Engineer: The target is a DUF2087 domain-containing protein: MMKFDISEIDKEEAVKRYVESISPLKLKVFPKKEKQKVILLQLIIQLFDQKMKYNESEINDILKPVYNDYVIIRRYLVDYKFLGRLDNGKLYWVEDRKEI

The starting nanobody, numbered sequentially rather than by an antibody scheme, is: QVQLVESGGGSVQAGGSLRLSCAASGYTSSTRTMGWFRQAPGKEREGVAALIIFIEIAYYADSVKGRFTVSLDNAKNTVYLQMNSLKPEDTALYYCAASPIMKSNVLDVKSYDYWGQGTQVTVSA

Structure prediction before any mutation:
């Protein structure tokens, strides 16, 4: 996965283009370009507590209000390393995405 | 565990200004939202202002819009509330609050897990 330099201007532009509301979080559309995907996923992960573990139903309930195709959002969160999970899908957690 | 310490309260005359500070310590890297709340005698605690840290977007109660401004100093883990054009009805105990997640209503008391002890603001006529 490419690393991006994400500025505050980049965040503002992504919010303006892809987000319908923040509180509550709702998307207009999910971006196709990698930089924009990462910005939106960084925003979406804010809905999850770093100290908690989740089952898949709990993940889905948090994501359903955000976007109609919440399953693809869940998959991106895992694929882009924002969420970790067991192979059997019974447990999810927020990953620490510090450099390295 | 996040610990929050408010400061900057005091007494001013109507029309005056105060700047409140909220210093956060502990697991501050997990904090997603910071809020300012107030409680006047005989009233319930109410949301005043809030900041979603990742995108630095602020929300304000209607009663304070245009008069209060929230800001963040990330280097100091400190959130400020600049209060201008103060009115006697702004008299209250002001609290800082923090949440580890971004909730659907950032001005709702129920959205916050961590609270400071409060700092008194008194505005005389």
């Amino acid at each position: 996965m490419m690393k991006f330099d994400i500025s505050e201007i980049d965040k503002e532009e992504a919010v303006k283009r892809y987000v319908e509301s923040i509180s509550p979080l709702k998307l207009k559309v999910f971006p196709k370009k990698e930089k924009q995907k990462v910005i939106l996923l960084q925003l979406i992960i804010q809905l999850f507590d770093q100290k908690m573990k989740y089952n898949e139903s709990e993940i889905n309930d948090i994501l359903k209000p955000v976007y109609n195709d919440y399953v693809i959002i869940r998959r991106y969160l895992v694929d882009y390393k924002f969420l970790g999970r067991l192979d059997n899908g019974k447990l999810y957690w927020v990953e620490d995405r510090k450099e390295i | 565990q996040v610990q929050l310490v408010e400061s900057g309260g005091g007494s001013v005359q109507a029309g005056g200004s105060l700047r409140l500070s909220c210093a956060a310590s502990g697991y501050t890297s997990s904090t997603r939202t910071m809020g300012w709340f107030r409680q006047a005698p005989g009233k319930e605690r109410e949301g005043v202002a809030a900041l979603i840290i990742f995108i630095e977007i602020a929300y304000y109660a209607d009663s304070v819009k245009g008069r209060f401004t929230v800001s963040l100093d990330n280097a100091k883990n400190t959130v400020y509330l600049q209060m201008n054009s103060l009115k006697p009805e702004d008299t209250a105990l002001y609290y800082c609050a923090a949440s580890p997640i971004m909730k659907s209503n950032v001005l709702d008391v129920k959205s916050y897990d961590y609270w400071g002890q409060g700092t008194q603001v008194t505005v005389s006529a």

Analyst: All structures and binding effects here are a model's predictions, not measurements.

Engineer: Should P100R and M102G go into the affinity-maturation round?

Analyst: No; they are predicted to undermine binding severely. In CDR3, M102 rests against target L25, L43 and Q46, while P100 grazes target F48 and D49. The variant cannot be placed reliably. Losing methionine's hydrophobic side chain may matter, but so may replacing the rigid proline.

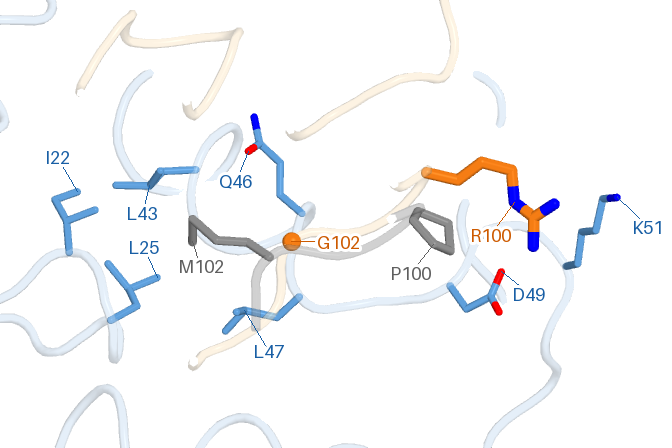
M102G and P100R near target L25, L43, Q46 and D49, with old side chains gray, new ones orange and target residues blue. Here and below, any dashes link polar atoms that lie close in one sampled model; only those that persist from model to model count as bonds in the text.

Engineer: If I introduce E56R and V106P, what happens to binding?

Analyst: Predicted binding increases, and both mutations enter the parent sequence. E56R removes a negative charge near target E8, plausibly easing repulsion, though the arginine hardly touches it. P106 still contacts target S23 but, lacking a backbone NH, loses valine's hydrogen bond.

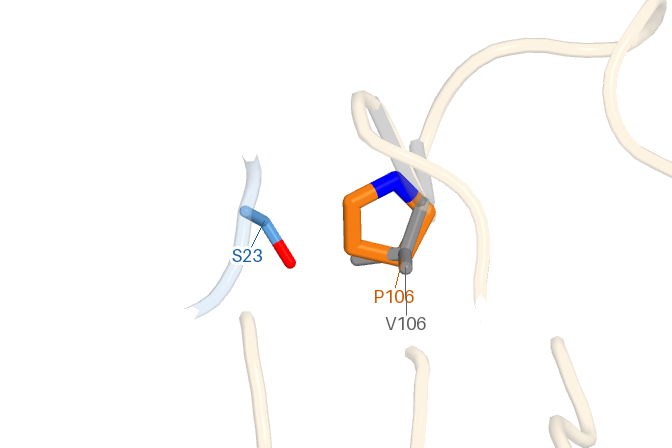
V106P beside target S23.

Engineer: Which direction does affinity move with R56P, Y59F, K103N and P106E?

Analyst: Predicted affinity stays about level, so the parent sequence stands. F59 lacks the hydroxyl that bonded to target S23, and E106 only brushes that serine, but N103 gains a backbone hydrogen bond to it. These changes may offset each other. P56, like arginine, avoids a negative charge beside target E8.

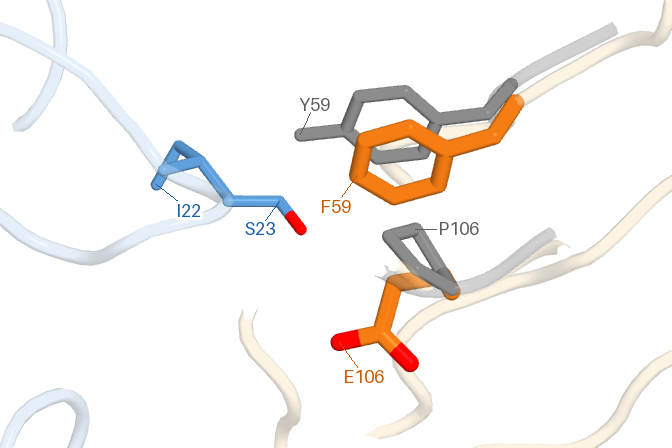
Y59F and P106E near target I22 and S23.

Engineer: Should Y27I, R32K, I53L and P106K go in?

Analyst: No; modelled binding weakens. Binder position 32 shifts its hydrogen bond from target Q46 to Q50, and position 27 loses a faint contact with target K51. K106 bonds to target S23 while binder Y59 stops doing so. Position 53 makes no lasting contact, and no single cause stands out.

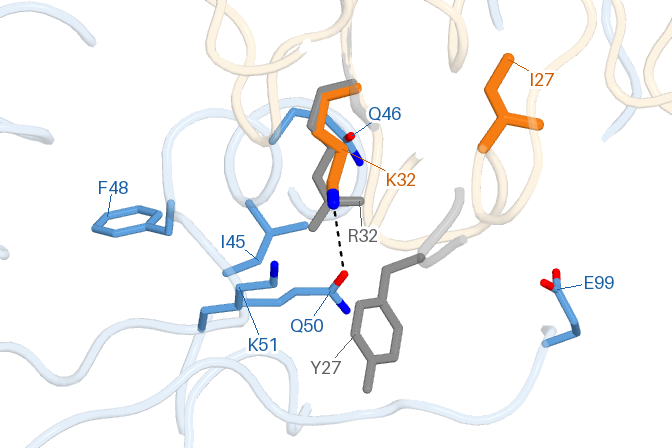
R32K and Y27I near target Q46, Q50 and K51.

Engineer: What happens to binding with F54D and S104N?

Analyst: It is predicted to fall sharply. In CDR2, F54 lies against target K11, Q42, L43 and Q46, with a backbone hydrogen bond to K11. The small, charged aspartate loses nearly all of this, probably outweighing N104's new backbone bond to target S23.

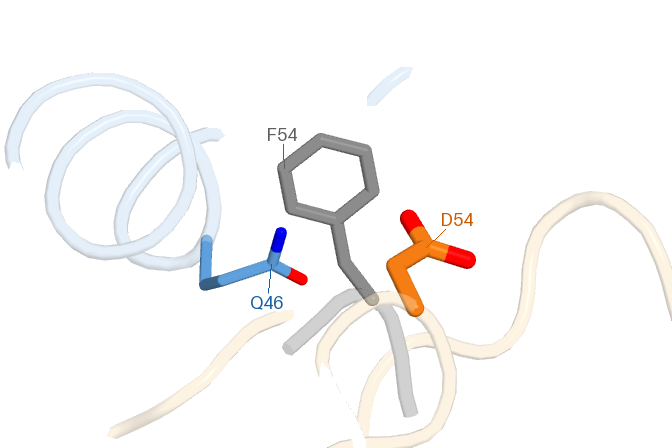
F54D near target Q46, with the old binder laid onto the new pose.

Engineer: Where does affinity go with I53L, Y59T, M102Q and P106N?

Analyst: Far downward, in the prediction. Q102 keeps the backbone bond to target Q46 and adds a hydrogen bond to I22, but gives up L25, L43 and L47, suggesting that this greasy patch suits a polar amide poorly. T59 and N106 also withdraw from target S23.

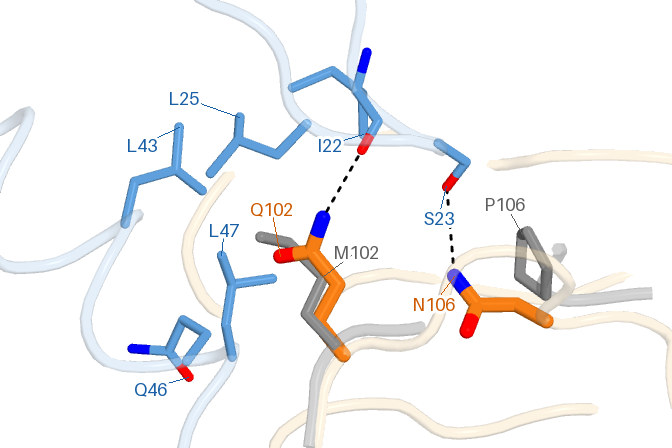
M102Q and P106N near target S23, L25, L43 and L47.

Engineer: Should I101V, M102L, S104D and V109P go in?

Analyst: Yes; they are expected to boost binding and join the parent sequence. V101 and L102 stay hydrophobic against target L47, and L102 keeps the backbone bond to target Q46, though both touch fewer residues. D104 still meets target P24, P109 makes no steady contact, and binder I52 regains target I22. These contacts don't clearly explain the gain.

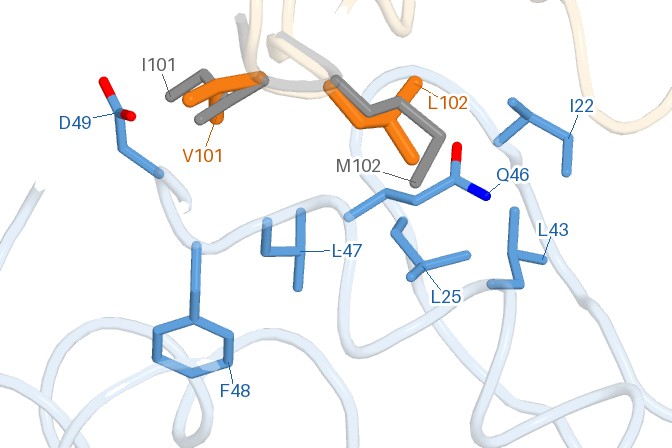
M102L and I101V near target Q46, L47 and D49.

Engineer: If I introduce I52D and P100I, what happens?

Analyst: Predicted binding drops steeply, with no dependable pose. Aspartate puts a charge where binder I52 met the hydrophobic target I22, which could be costly. Replacing P100, at the edge of target F48 and D49, may contribute too.

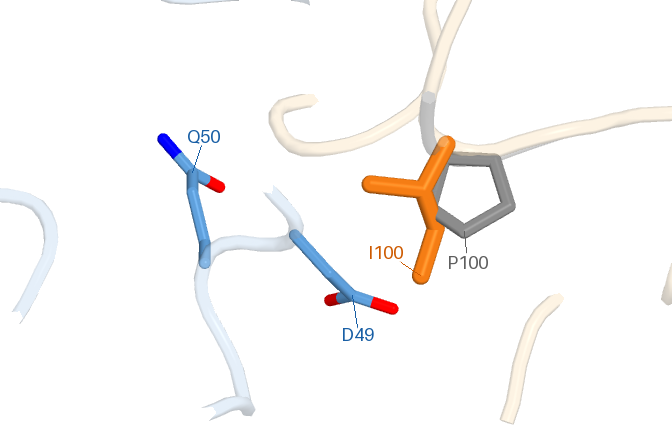
P100I near target D49 and Q50, with the variant laid onto the earlier pose.

Engineer: Which way does affinity move with S29W, V101R and P106R?

Analyst: Sharply downward, as modelled. W29 grazes target Q50, R101 lies along target L47, F48 and D49, and R106 bonds to target S23. Binder I52 loses target I22, but the contacts hardly account for so large a fall.

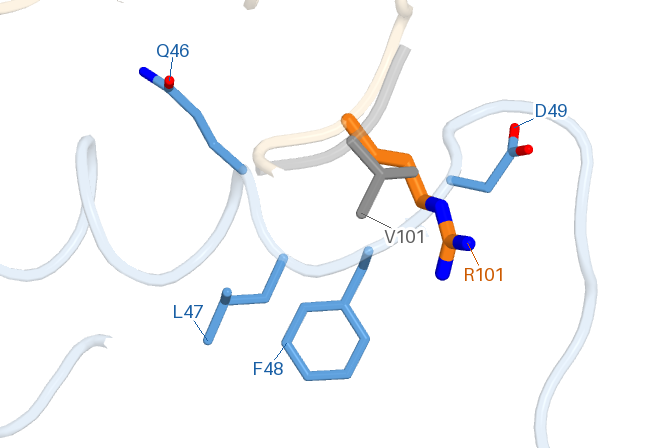
V101R near target L47, F48 and D49.

Engineer: Should F54Q, L102E and D104H go in?

Analyst: No; computed binding is much weaker, and the pose is uncertain. F54 and L102 covered target L43 and L47 respectively, so making both polar probably sacrifices hydrophobic burial. The effect of replacing D104, beside target P24, can't be separated.

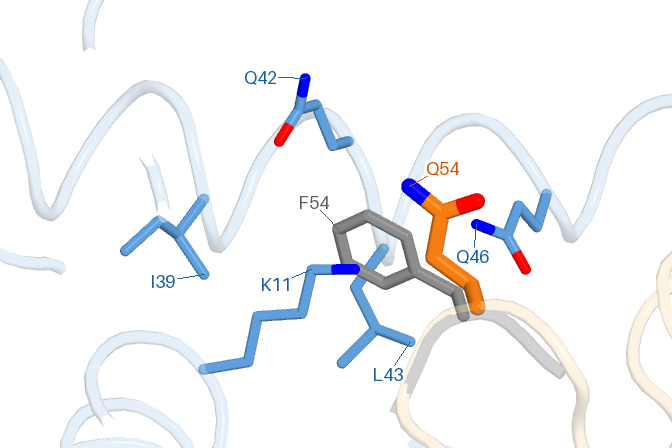
F54Q near target K11, Q42, L43 and Q46, with the variant laid onto the earlier pose.

Engineer: What happens with S29D, V101Y and K103H?

Analyst: Predicted binding decreases greatly. Y101 touches target F48 and D49 but loses valine's contact with L47, perhaps because the ring is too bulky. H103 adds a backbone bond to target S23, while D29 stays off the interface.

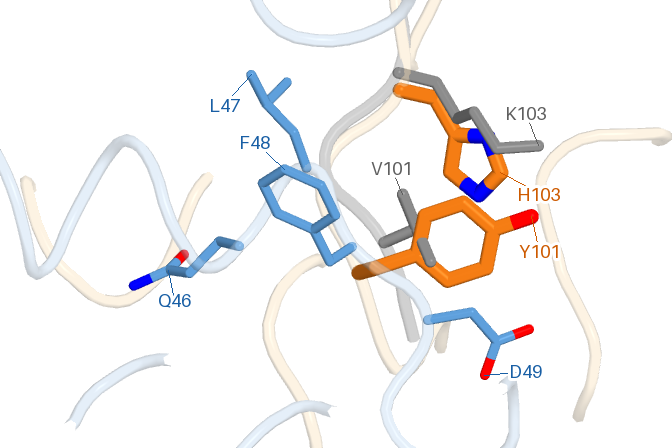
V101Y and K103H with target L47, F48 and D49.

Engineer: Which direction does affinity take with Y27F, Y59F and L102I?

Analyst: It is expected to stay put, and the parent sequence is kept. I102 reproduces leucine's contacts with target Q46 and L47, consistent with their similar chemistry. F59 settles against target I22 and S23 without evident benefit, and F27 makes no lasting contact.

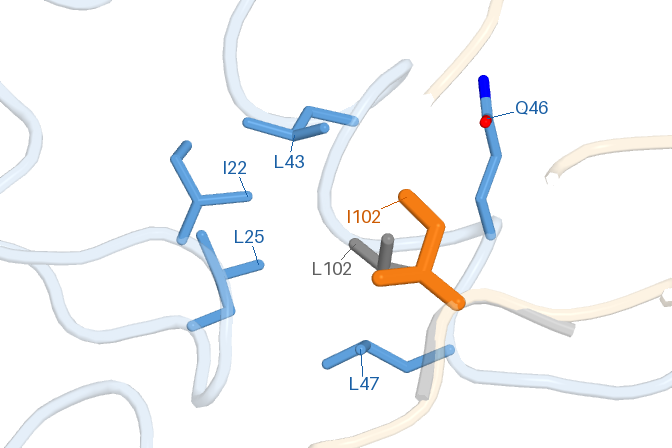
L102I near target L43, Q46 and L47.

Engineer: Should S30A and I55N go in?

Analyst: No; they are predicted to weaken binding. Binder position 30 skims target Q50 either way. N55 leaves target I22 and L43 for V15, and binder F54 loses its backbone bond to target K11. That nonpolar surface likely prefers isoleucine.

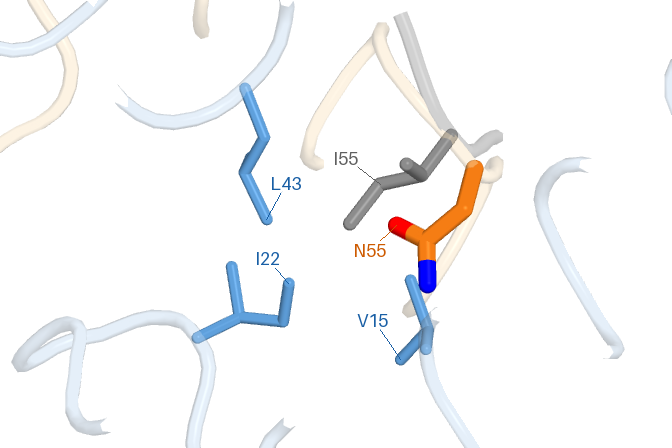
I55N near target V15, I22 and L43.

Engineer: If I introduce R32S, F54T and Y59S, what happens?

Analyst: Modelled binding falls heavily, and the pose shifts. S32 and T54 both hydrogen-bond to target Q46, but the phenylalanine's contacts with target K11, Q42 and L43 vanish, and S59 loses touch. Small polar groups apparently cannot replace that broad packing.

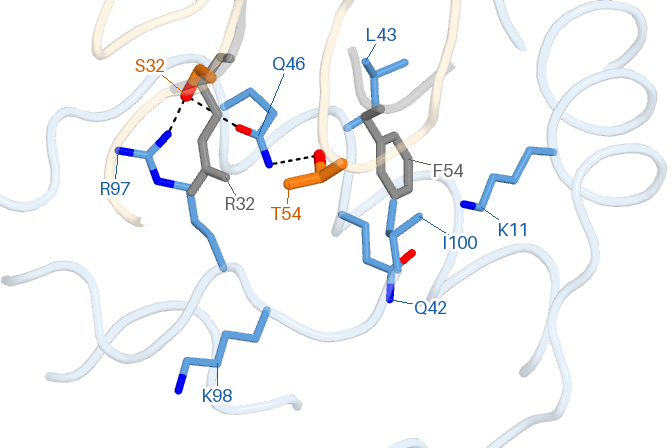
F54T and R32S near target K11, Q42, L43 and Q46.

Engineer: Where does affinity move with F54L, K103N and Y114S?

Analyst: Far downward, by prediction. L54 keeps phenylalanine's partners, and N103 gains a backbone bond to target S23, but S114 loses tyrosine's hydrogen bond to target K51. That loss, or leucine's smaller surface, may be responsible.

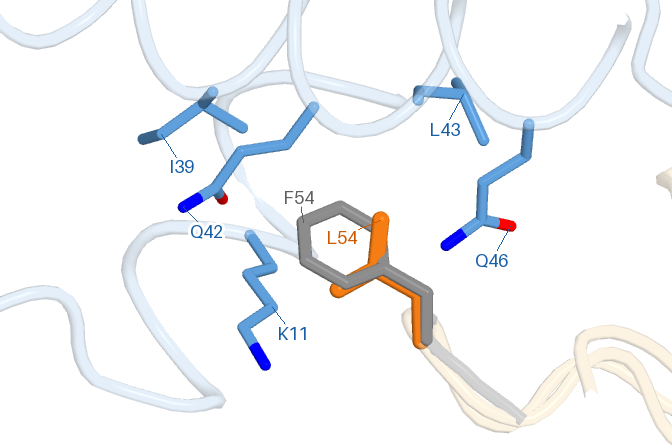
F54L near target K11, Q42, L43 and Q46.

Engineer: Should F54L, L102M, N105G and P106L go in?

Analyst: No; predicted binding declines. In a shifted pose, L54 leaves target K11 and L43 and reaches K98 and E99. M102 adds target L25, while G105 and L106 touch target S23. With binder Y114 retained here, suspicion falls more on losing the aromatic ring at 54, though that mutation isn't isolated.

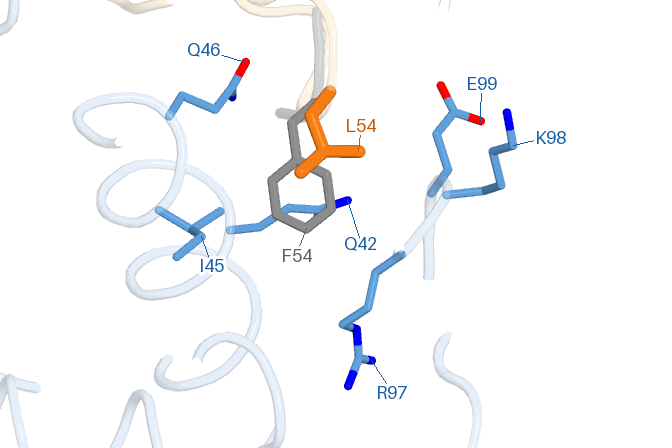
F54L near target Q42, Q46, K98 and E99, with the old binder laid onto the new pose.

Engineer: What happens to binding with T31V, P100T and N105G?

Analyst: It is predicted to increase, and all three are kept. V31 has no steady contact, T100 brushes target F48, and G105 brushes target S23. Binder D113 no longer sits near the like-charged target D49, but that also happens in weaker variants. The contacts leave the gain unexplained; altered loop shape is one possibility.

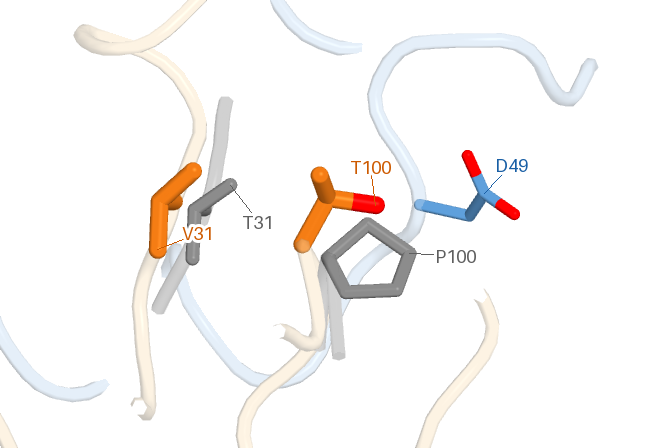
P100T and T31V with target D49.

Engineer: Which design is best overall?

Analyst: That last variant, with a confidently modelled interface and far better predicted binding than the start: QVQLVESGGGSVQAGGSLRLSCAASGYTSSVRTMGWFRQAPGKEREGVAALIIFIRIAYYADSVKGRFTVSLDNAKNTVYLQMNSLKPEDTALYYCAASTVLKDGPLDPKSYDYWGQGTQVTVSA

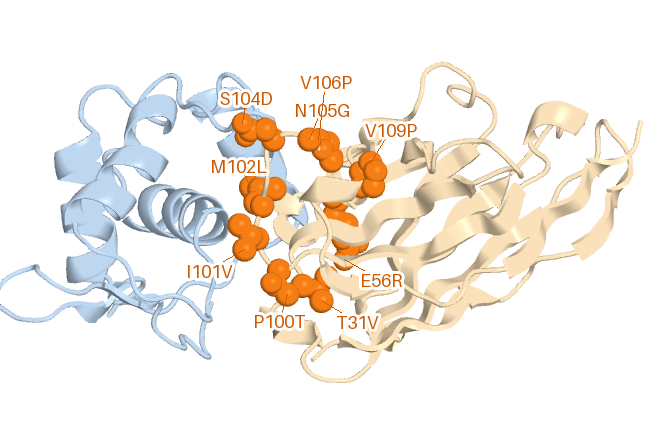
The final complex, with the target pale blue, the binder pale orange and side chains that differ from the start as orange spheres.

Engineer: What does this target want from a binder?

Analyst: The predictions favor hydrophobic coverage of the target helix carrying Q42, L43, Q46 and L47, plus nearby I22. In the binder's CDR2, that means aromatic F54, aliphatic I55 and I57, and no negative charge at 56, beside target E8. In CDR3, they favor a compact hydrophobe at 101 and leucine or isoleucine at 102, whose backbone bonds to target Q46. Around these, binder R32 meets target Q46, D104 meets target P24, and Y114 bonds to target K51.

They disfavor variants that replace binder F54, put polar side chains at 52, 55 or 102, or put bulky ones at 101. Extra hydrogen bonds to target S23 bring no consistent benefit. Because the mutations come in groups, each of these preferences remains an inference.